Designing a minibinder for an EF-hand domain-containing protein from Rotaria

The target is an EF-hand domain-containing protein from Rotaria, possibly just one domain of it.

Target sequence: MISLICRYDISDDGFIDEEELTKLIVALYDLVGKTNRKGDHDPKRRAAQIMAKLDANGDKKLTKAEFVSGCKADPFLRRLLDPNS

Starting binder sequence: QSPQSGLRRIAARNLNLIFESDDADGFKVLIDMALYLAAVKKNPNDPKKQKELEKEMEKKLKGRPSKYKKEFKSQKKELKKVLKNQ

A model of the two together, with the target as the first chain:
């Protein structure tokens, strides 16, 4: 089997870890141009809090459903994407 | 309307597509698409970097349902339009 280059499809098991969630939040902040990233706005803090709320078994992975639920419930992400600016 | 309003629409659409994805691989490639868009926005005067990012995203789209490539093309055009109006 020489499919090892398929690693760029990483996490094809349908889970997201804290690092990937952080990268997504940073990307969203970068895209909208959010400048205040301190305190509760810190992307790493946001990801950690979403993970801690939903990762009941402590394996540091969220299923897609957990990820979706956590992001929809996060008031910081909801306000970030509010088209009223 | 402000360019920030356009950027928020692009970000919101990308996140909604991630939420609505029905398969694990589509879910991840849509996250990669968000990373691509952010990187292009951060490198507006670097066409070599933008081309590299585009090629990497196209590799990730290869072999996946055509809807993801169609969405990638649409989001590229929309980002260029919004950045042009800054």
């Amino acid at each position: 089997m020489i499919s090892l280059i398929c690693r760029y499809d990483i996490s094809d098991d349908g889970f997201i870890d804290e690092e990937e969630l952080t990268k997504l939040i940073v990307a969203l902040y970068d895209l909208v141009g959010k400048t205040n990233r301190k305190g509760d706005h810190d992307p790493k803090r946001r990801a950690a809090q979403i993970m801690a709320k939903l990762d009941a078994n402590g394996d540091k992975k969220l299923t897609k459903a957990e990820f979706v639920s956590g992001c929809k419930a996060d008031p910081f992400l909801r306000r970030l994407l509010d088209p009223n600016s | 309307q402000s360019p920030q309003s356009g950027l928020r629409r692009i970000a919101a659409r990308n996140l909604n597509l991630i939420f609505e994805s029905d398969d694990a691989d589509g879910f991840k490639v849509l996250i990669d698409m968000a990373l691509y868009l952010a990187a292009v926005k951060k490198n507006p005067n670097d066409p070599k970097k933008q081309k590299e990012l585009e090629k990497e995203m196209e590799k990730k789209l290869k072999g996946r349902p055509s809807k993801y490539k169609k969405e990638f093309k649409s989001q590229k055009k929309e980002l260029k339009k919004v950045l042009k109006n800054q």

Every structure and binding outcome here is a computed prediction, and nothing has been measured.

The first variant, S5D, puts an acid near the start of the binder's first helix, where Ser5 only grazes the target's Pro83. Would you expect it to destabilise the complex? No, the complex is predicted to be stabilised. Asp5 makes no lasting contact with the target, so the contacts do not explain the gain. S5D is kept, and this variant becomes the parent, the best design so far and the one on which the next substitution is made.

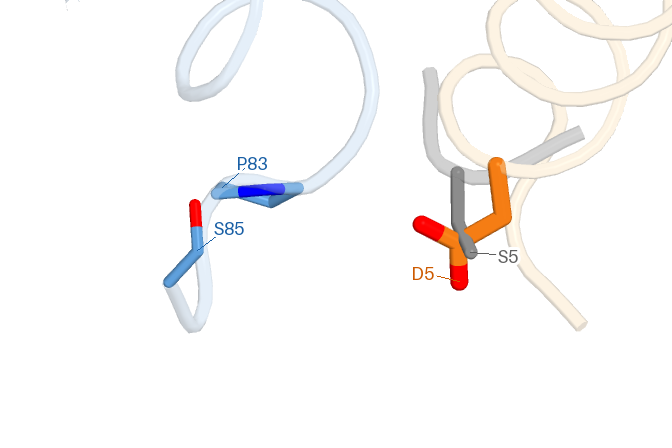
S5D near the target's Pro83 and Ser85, with the old side chain in gray, the new one in orange and target residues in blue. In every panel, a dashed line is a polar contact in that particular model; only those that persist from model to model count as bonds in the text.

Further along that helix, Phe19 lies against the target's Phe67, Val68, Cys71 and Lys72, and its backbone hydrogen-bonds to Lys64. What does F19L mean for binding? Predicted binding is reduced. Leu19 still reaches Val68, Cys71 and Lys72, but loses Phe67 and the hydrogen bond. Leucine is also hydrophobic, yet it probably fills this site less well than a broad aromatic ring. Phe19 stays.

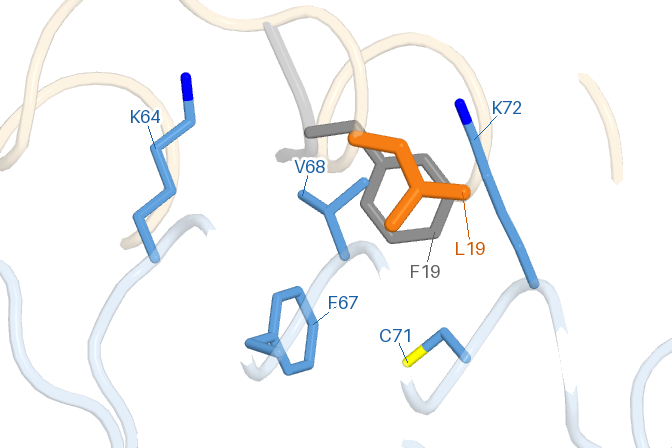
F19L with the target's Lys64, Phe67, Val68, Cys71 and Lys72.

In the binder's second helix, Leu35 rests against the target's Lys23. If L35K were made, would you call the result a stronger or weaker binder? Weaker, by prediction. Lys35 places a positive charge close to that of Lys23, and the binder's Ala38 loses contact with the target's Ala27. Leucine can lie along the hydrocarbon part of a lysine side chain, whereas another lysine likely repels it. The parent keeps Leu35.

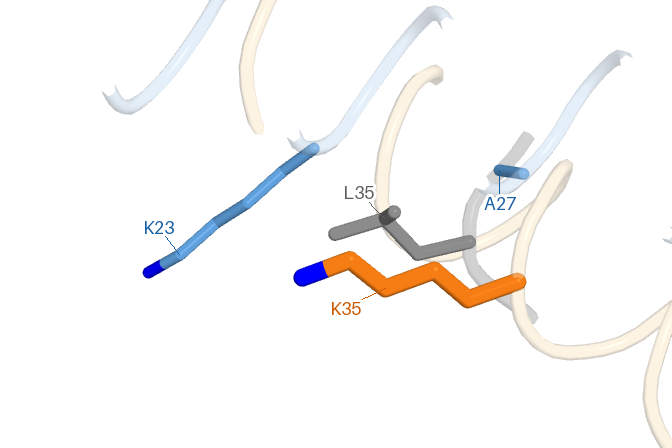
L35K with the target's Lys23 and Ala27.

Ile18, in the first helix, sits against the ring of the target's Phe67. Would the I18D variant outcompete the parent? No, it is predicted to lose. Asp18 only brushes the target's Lys64, and the binder shifts its pose. Its Leu7 and Ala11 come away from the target's Leu31, and its Phe19 from Phe67. A charged carboxylate seems a poor partner for the ring, and the disturbance reaches well along the helix. The substitution is dropped.

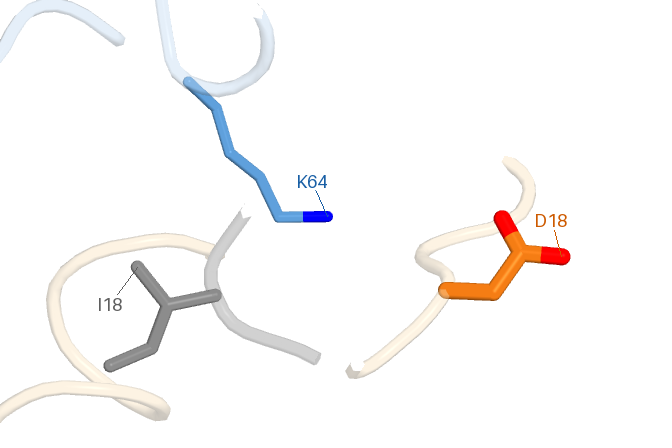
I18D near the target's Lys64, with the old binder laid onto the new pose.

Pro3, at the beginning of the first helix, has no stable contact with the target. How does P3A compare with the parent? It probably matches it in predicted binding. Ala3 does not engage the target either, which suggests that the proline ring contributes little to the interface. The parent is unchanged.

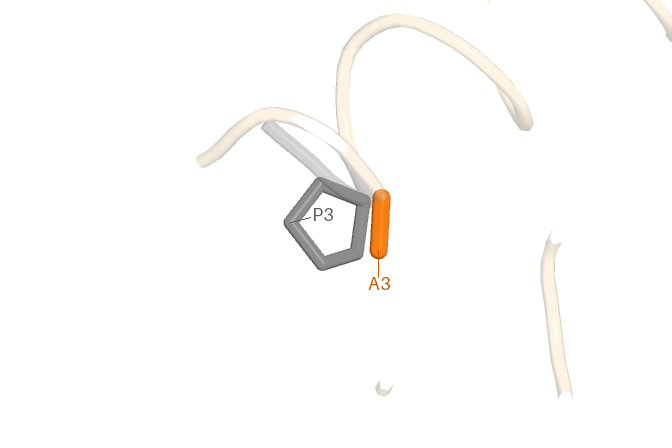
P3A, with no target residue near enough to draw.

Ala34, in the second helix, only just reaches the target's Leu24 and Ala27. Would you expect A34I to destabilise the complex? No, the model points to a more stable complex. Ile34 nestles against the target's Leu24 and Leu28, probably filling hydrophobic space that a methyl group leaves open. The gain comes despite losses elsewhere: the binder's Ala11 leaves the target's Leu31, and its Phe19 gives up both Phe67 and the backbone hydrogen bond to Lys64. A34I joins S5D in the parent.

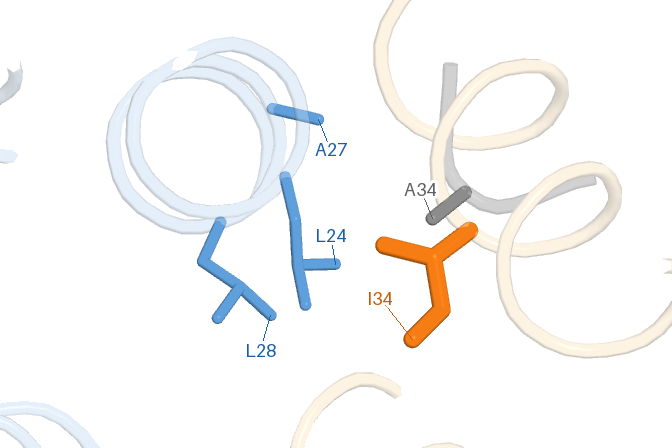
A34I with the target's Leu24, Ala27 and Leu28.

Asp32 belongs to the same helix and makes no persistent contact with the target. What is the consequence of D32N, which turns its acid into a neutral amide? Predicted binding is essentially unaltered. Asn32 also stays unengaged, so the charge here appears to matter little. Asp32 is retained.

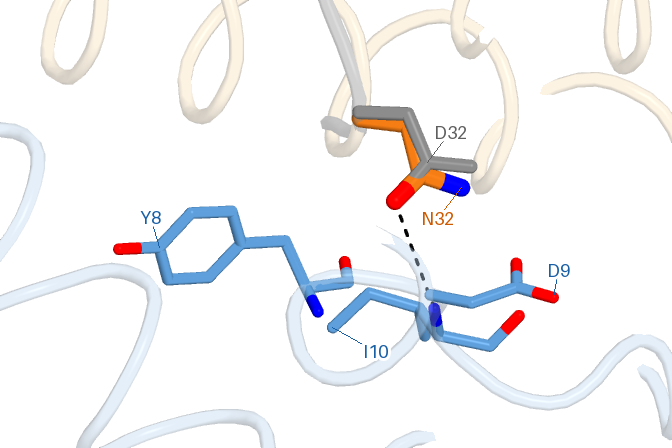
D32N with the target's Tyr8, Asp9 and Ile10.

Further down the second helix, Ala38 sits against the target's Ala27. Would A38D make a stronger or weaker binder? The prediction is a weaker one. Asp38 touches Ala27, Asp30 and Leu31, but brings its negative charge close to that of Asp30. The binder's Lys41 loses its hydrogen bond to the Asp30 backbone, its Arg8 leaves the target's Leu81, and its Gln4 changes hydrogen-bond partners. Repulsion, together with a charge pressed against nonpolar residues, likely outweighs the added contact. Ala38 stays.

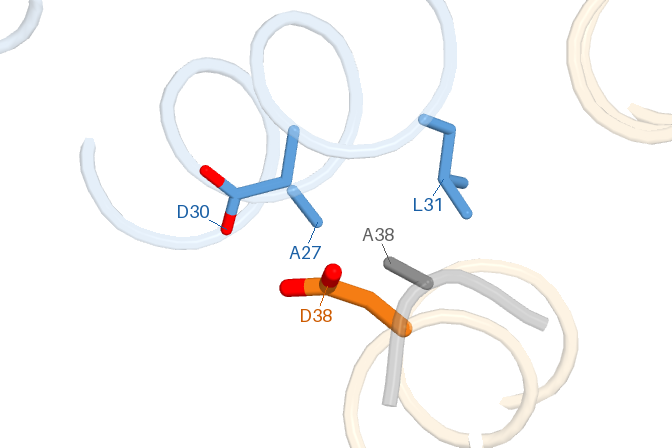
A38D with the target's Ala27, Asp30 and Leu31.

Back in the first helix, Leu15 contacts the target's Leu28 and Leu81. Would the L15M variant outcompete the parent? Yes, the prediction is that it would. Met15 keeps both partners and also reaches the target's Leu24 and Cys71, while the binder's Ala11 regains its contact with Leu31. Methionine is longer than leucine, unbranched and flexible, which probably lets it extend further into this hydrophobic pocket. L15M is carried forward alongside S5D and A34I.

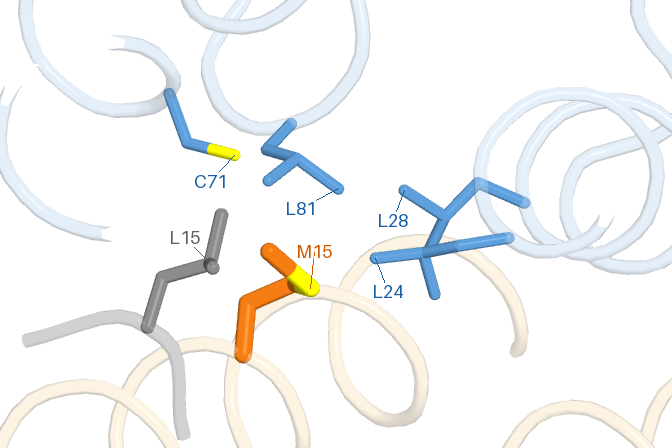
L15M with the target's Leu24, Leu28, Cys71 and Leu81.

Ile18 still leans on the target's Phe67 in this parent. How does I18V, which shortens the side chain by one carbon, compare? Its predicted binding is about level with the parent's. Val18 holds on to Phe67, and the backbone of the binder's Phe19 recovers its hydrogen bond to the target's Lys64. Taken with the aspartate variant, this suggests that nonpolar character matters more here than exact size. With no clear gain, Ile18 remains.

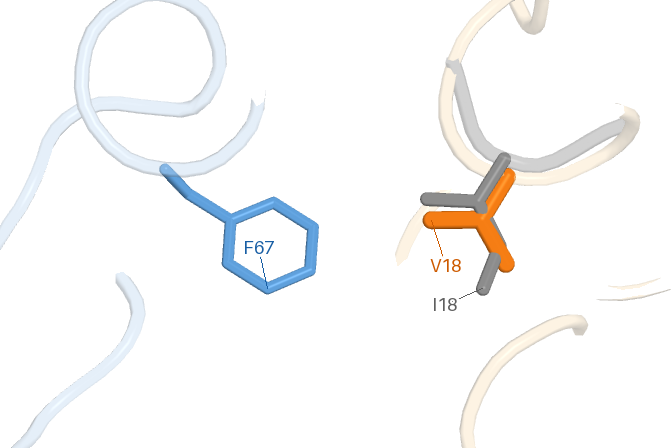
I18V with the target's Phe67.

Asp23 lies in the loop between the binder's first two helices, without a regular partner on the target. Would you expect D23S to destabilise the complex? No, predicted stability stays about the same. Ser23 just skims the target's Lys64. Elsewhere the target's Asp9 forms a salt bridge with the binder's Lys60, but also comes near the like-charged Asp32 of the binder. These effects may cancel, or both may be minor. The substitution is not kept.

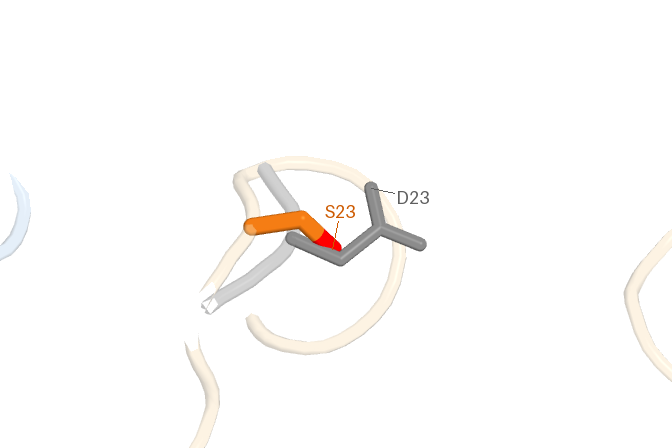
D23S, with the old binder laid onto the new pose and no target residue near enough to draw.

Phe19 now covers the target's Val68, Cys71 and Lys72. What does F19N do to binding? It reduces predicted binding. Asn19 retains only Val68. The binder's Met15 trades the target's Leu24 and Leu28 for Phe67, and its Ala11 loses Leu31, although its Arg8 picks up Val32. Since nonpolar leucine and polar asparagine both fall short, the site probably needs the size and flat surface of the ring. Phe19 is retained.

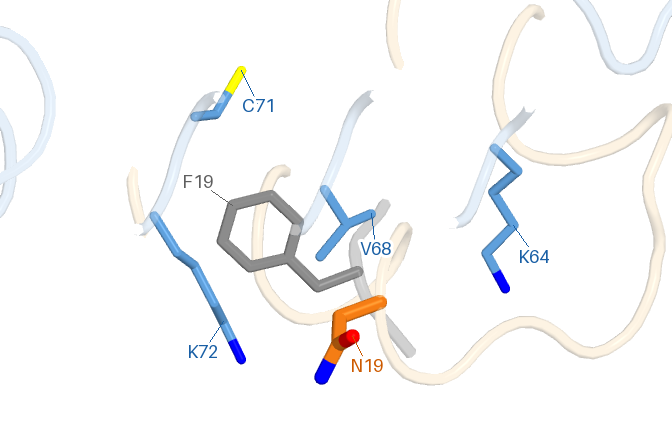
F19N with the target's Lys64, Val68, Cys71 and Lys72.

Ala11, in the first helix, presents its methyl group to the target's Leu31. With A11Q, would you call the binder stronger or weaker? It is predicted to be far weaker. Gln11 touches the target's Leu28 and Leu31 and hydrogen-bonds to the backbone of Leu80. However, the binder's Arg8 loses its own hydrogen bond to that backbone and its contact with Leu81, and Met15 slips off the target's Leu24. New contacts from Arg8 to the target's Val32, Met15 to Phe67 and Lys41 to Asp30 do not compensate. A long polar side chain likely crowds this snug hydrophobic spot and displaces its neighbours. Ala11 stays.

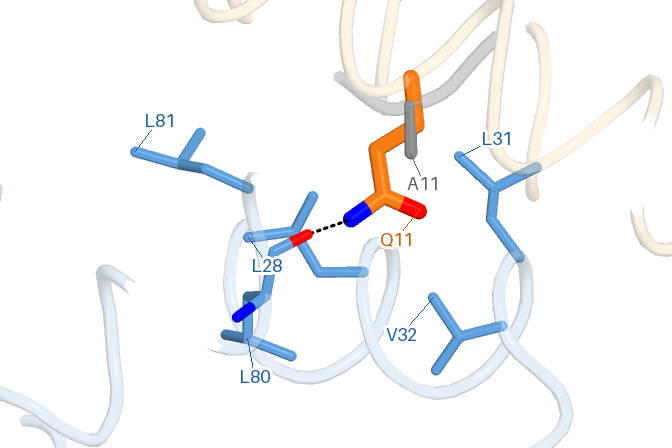
A11Q with the target's Leu28, Leu31, Val32, Leu80 and Leu81.

The binder's Glu20, at the end of the first helix, has no settled contact with the target. Would the E20H variant outcompete the parent? Plausibly not, as the two are evenly matched in the prediction. His20 finds no partner either, so the choice between an acid and an imidazole seems unimportant here. The parent carries on unchanged.

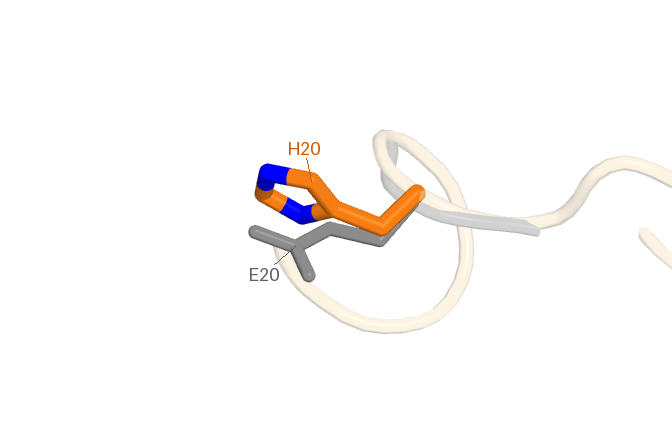
E20H, with no target residue within drawing range.

Early in the second helix, Phe27 contacts the target's Gly14, Lys64 and Phe67. How does F27M measure up against the parent? Its computed binding is much the same. Met27 keeps Lys64 and Phe67 and exchanges Gly14 for Phe15, a target residue that the binder's Ala24 and Ile31 now also touch. A large, flexible hydrophobic side chain can apparently stand in for the ring here. It brings no clear advantage, so Phe27 remains.

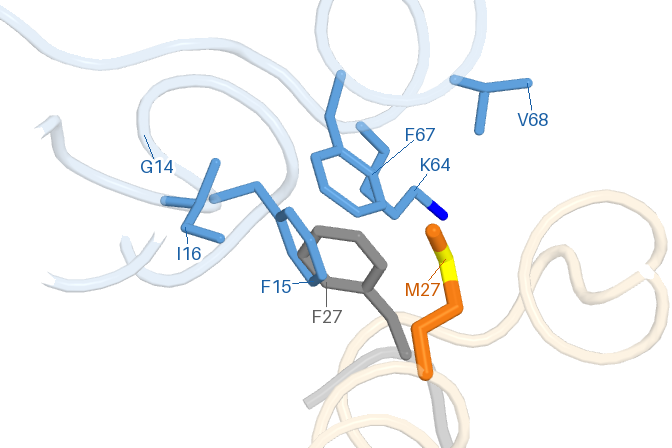
F27M with the target's Gly14, Phe15, Ile16, Lys64, Phe67 and Val68.

In the binder's loop, Ser21 hydrogen-bonds through its backbone to the target's Lys64. Would you expect S21T to destabilise the complex? No, modelled stability is about the same. Thr21 makes the same bond, and because it comes from the main chain, an extra methyl group probably has little bearing on it. Ser21 stays.

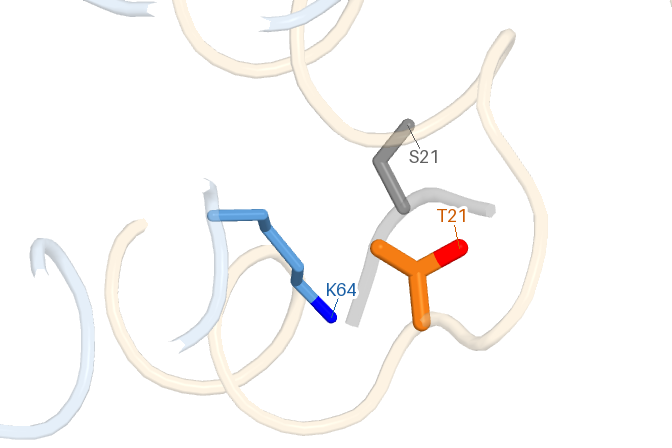
S21T with the target's Lys64.

The best design overall carries S5D, L15M and A34I. It is predicted to bind far better than the starting design, and its interface is modelled with confidence.

Final binder sequence: QSPQDGLRRIAARNMNLIFESDDADGFKVLIDMILYLAAVKKNPNDPKKQKELEKEMEKKLKGRPSKYKKEFKSQKKELKKVLKNQ

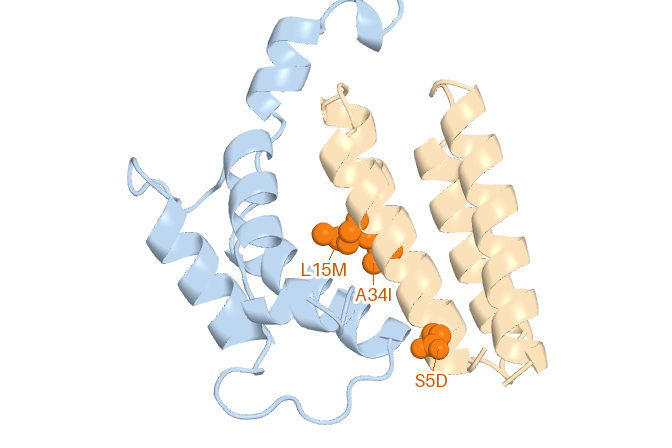
The final complex, with the target in pale blue, the binder in pale orange and the side chains that differ from the start as orange spheres.

For this target, the predictions favor a well-fitted hydrophobic core carried by the binder's first two helices. That means a long, flexible methionine at position 15 and a bulky isoleucine at 34, both meeting the target's Leu24 and Leu28, and an aromatic ring at 19 over its Val68, Cys71 and Lys72. The target's Phe67 is best met with nonpolar side chains: isoleucine or valine at binder position 18, and phenylalanine or methionine at 27. Small alanines are favored at 11 and 38, and leucine at 35. The binder's Leu7, Ile31 and Leu37 add further packing, though they were not varied.

Around that core, the model shows the binder's Gln4, Arg8 and Lys41 hydrogen-bonding to the target's backbone, its Ser21 backbone bonding to Lys64, and its Lys28 and Lys42 forming salt bridges with the target's Glu20 and Asp30. Binder positions 3, 20, 21, 23 and 32 tolerate the substitutions tried, and aspartate is favored at 5 for reasons the contacts do not reveal. The predictions argue against a positive charge beside the target's Lys23, a negative charge beside its Asp30 or Phe67, a smaller residue at binder position 19 and, above all, a long polar side chain at position 11.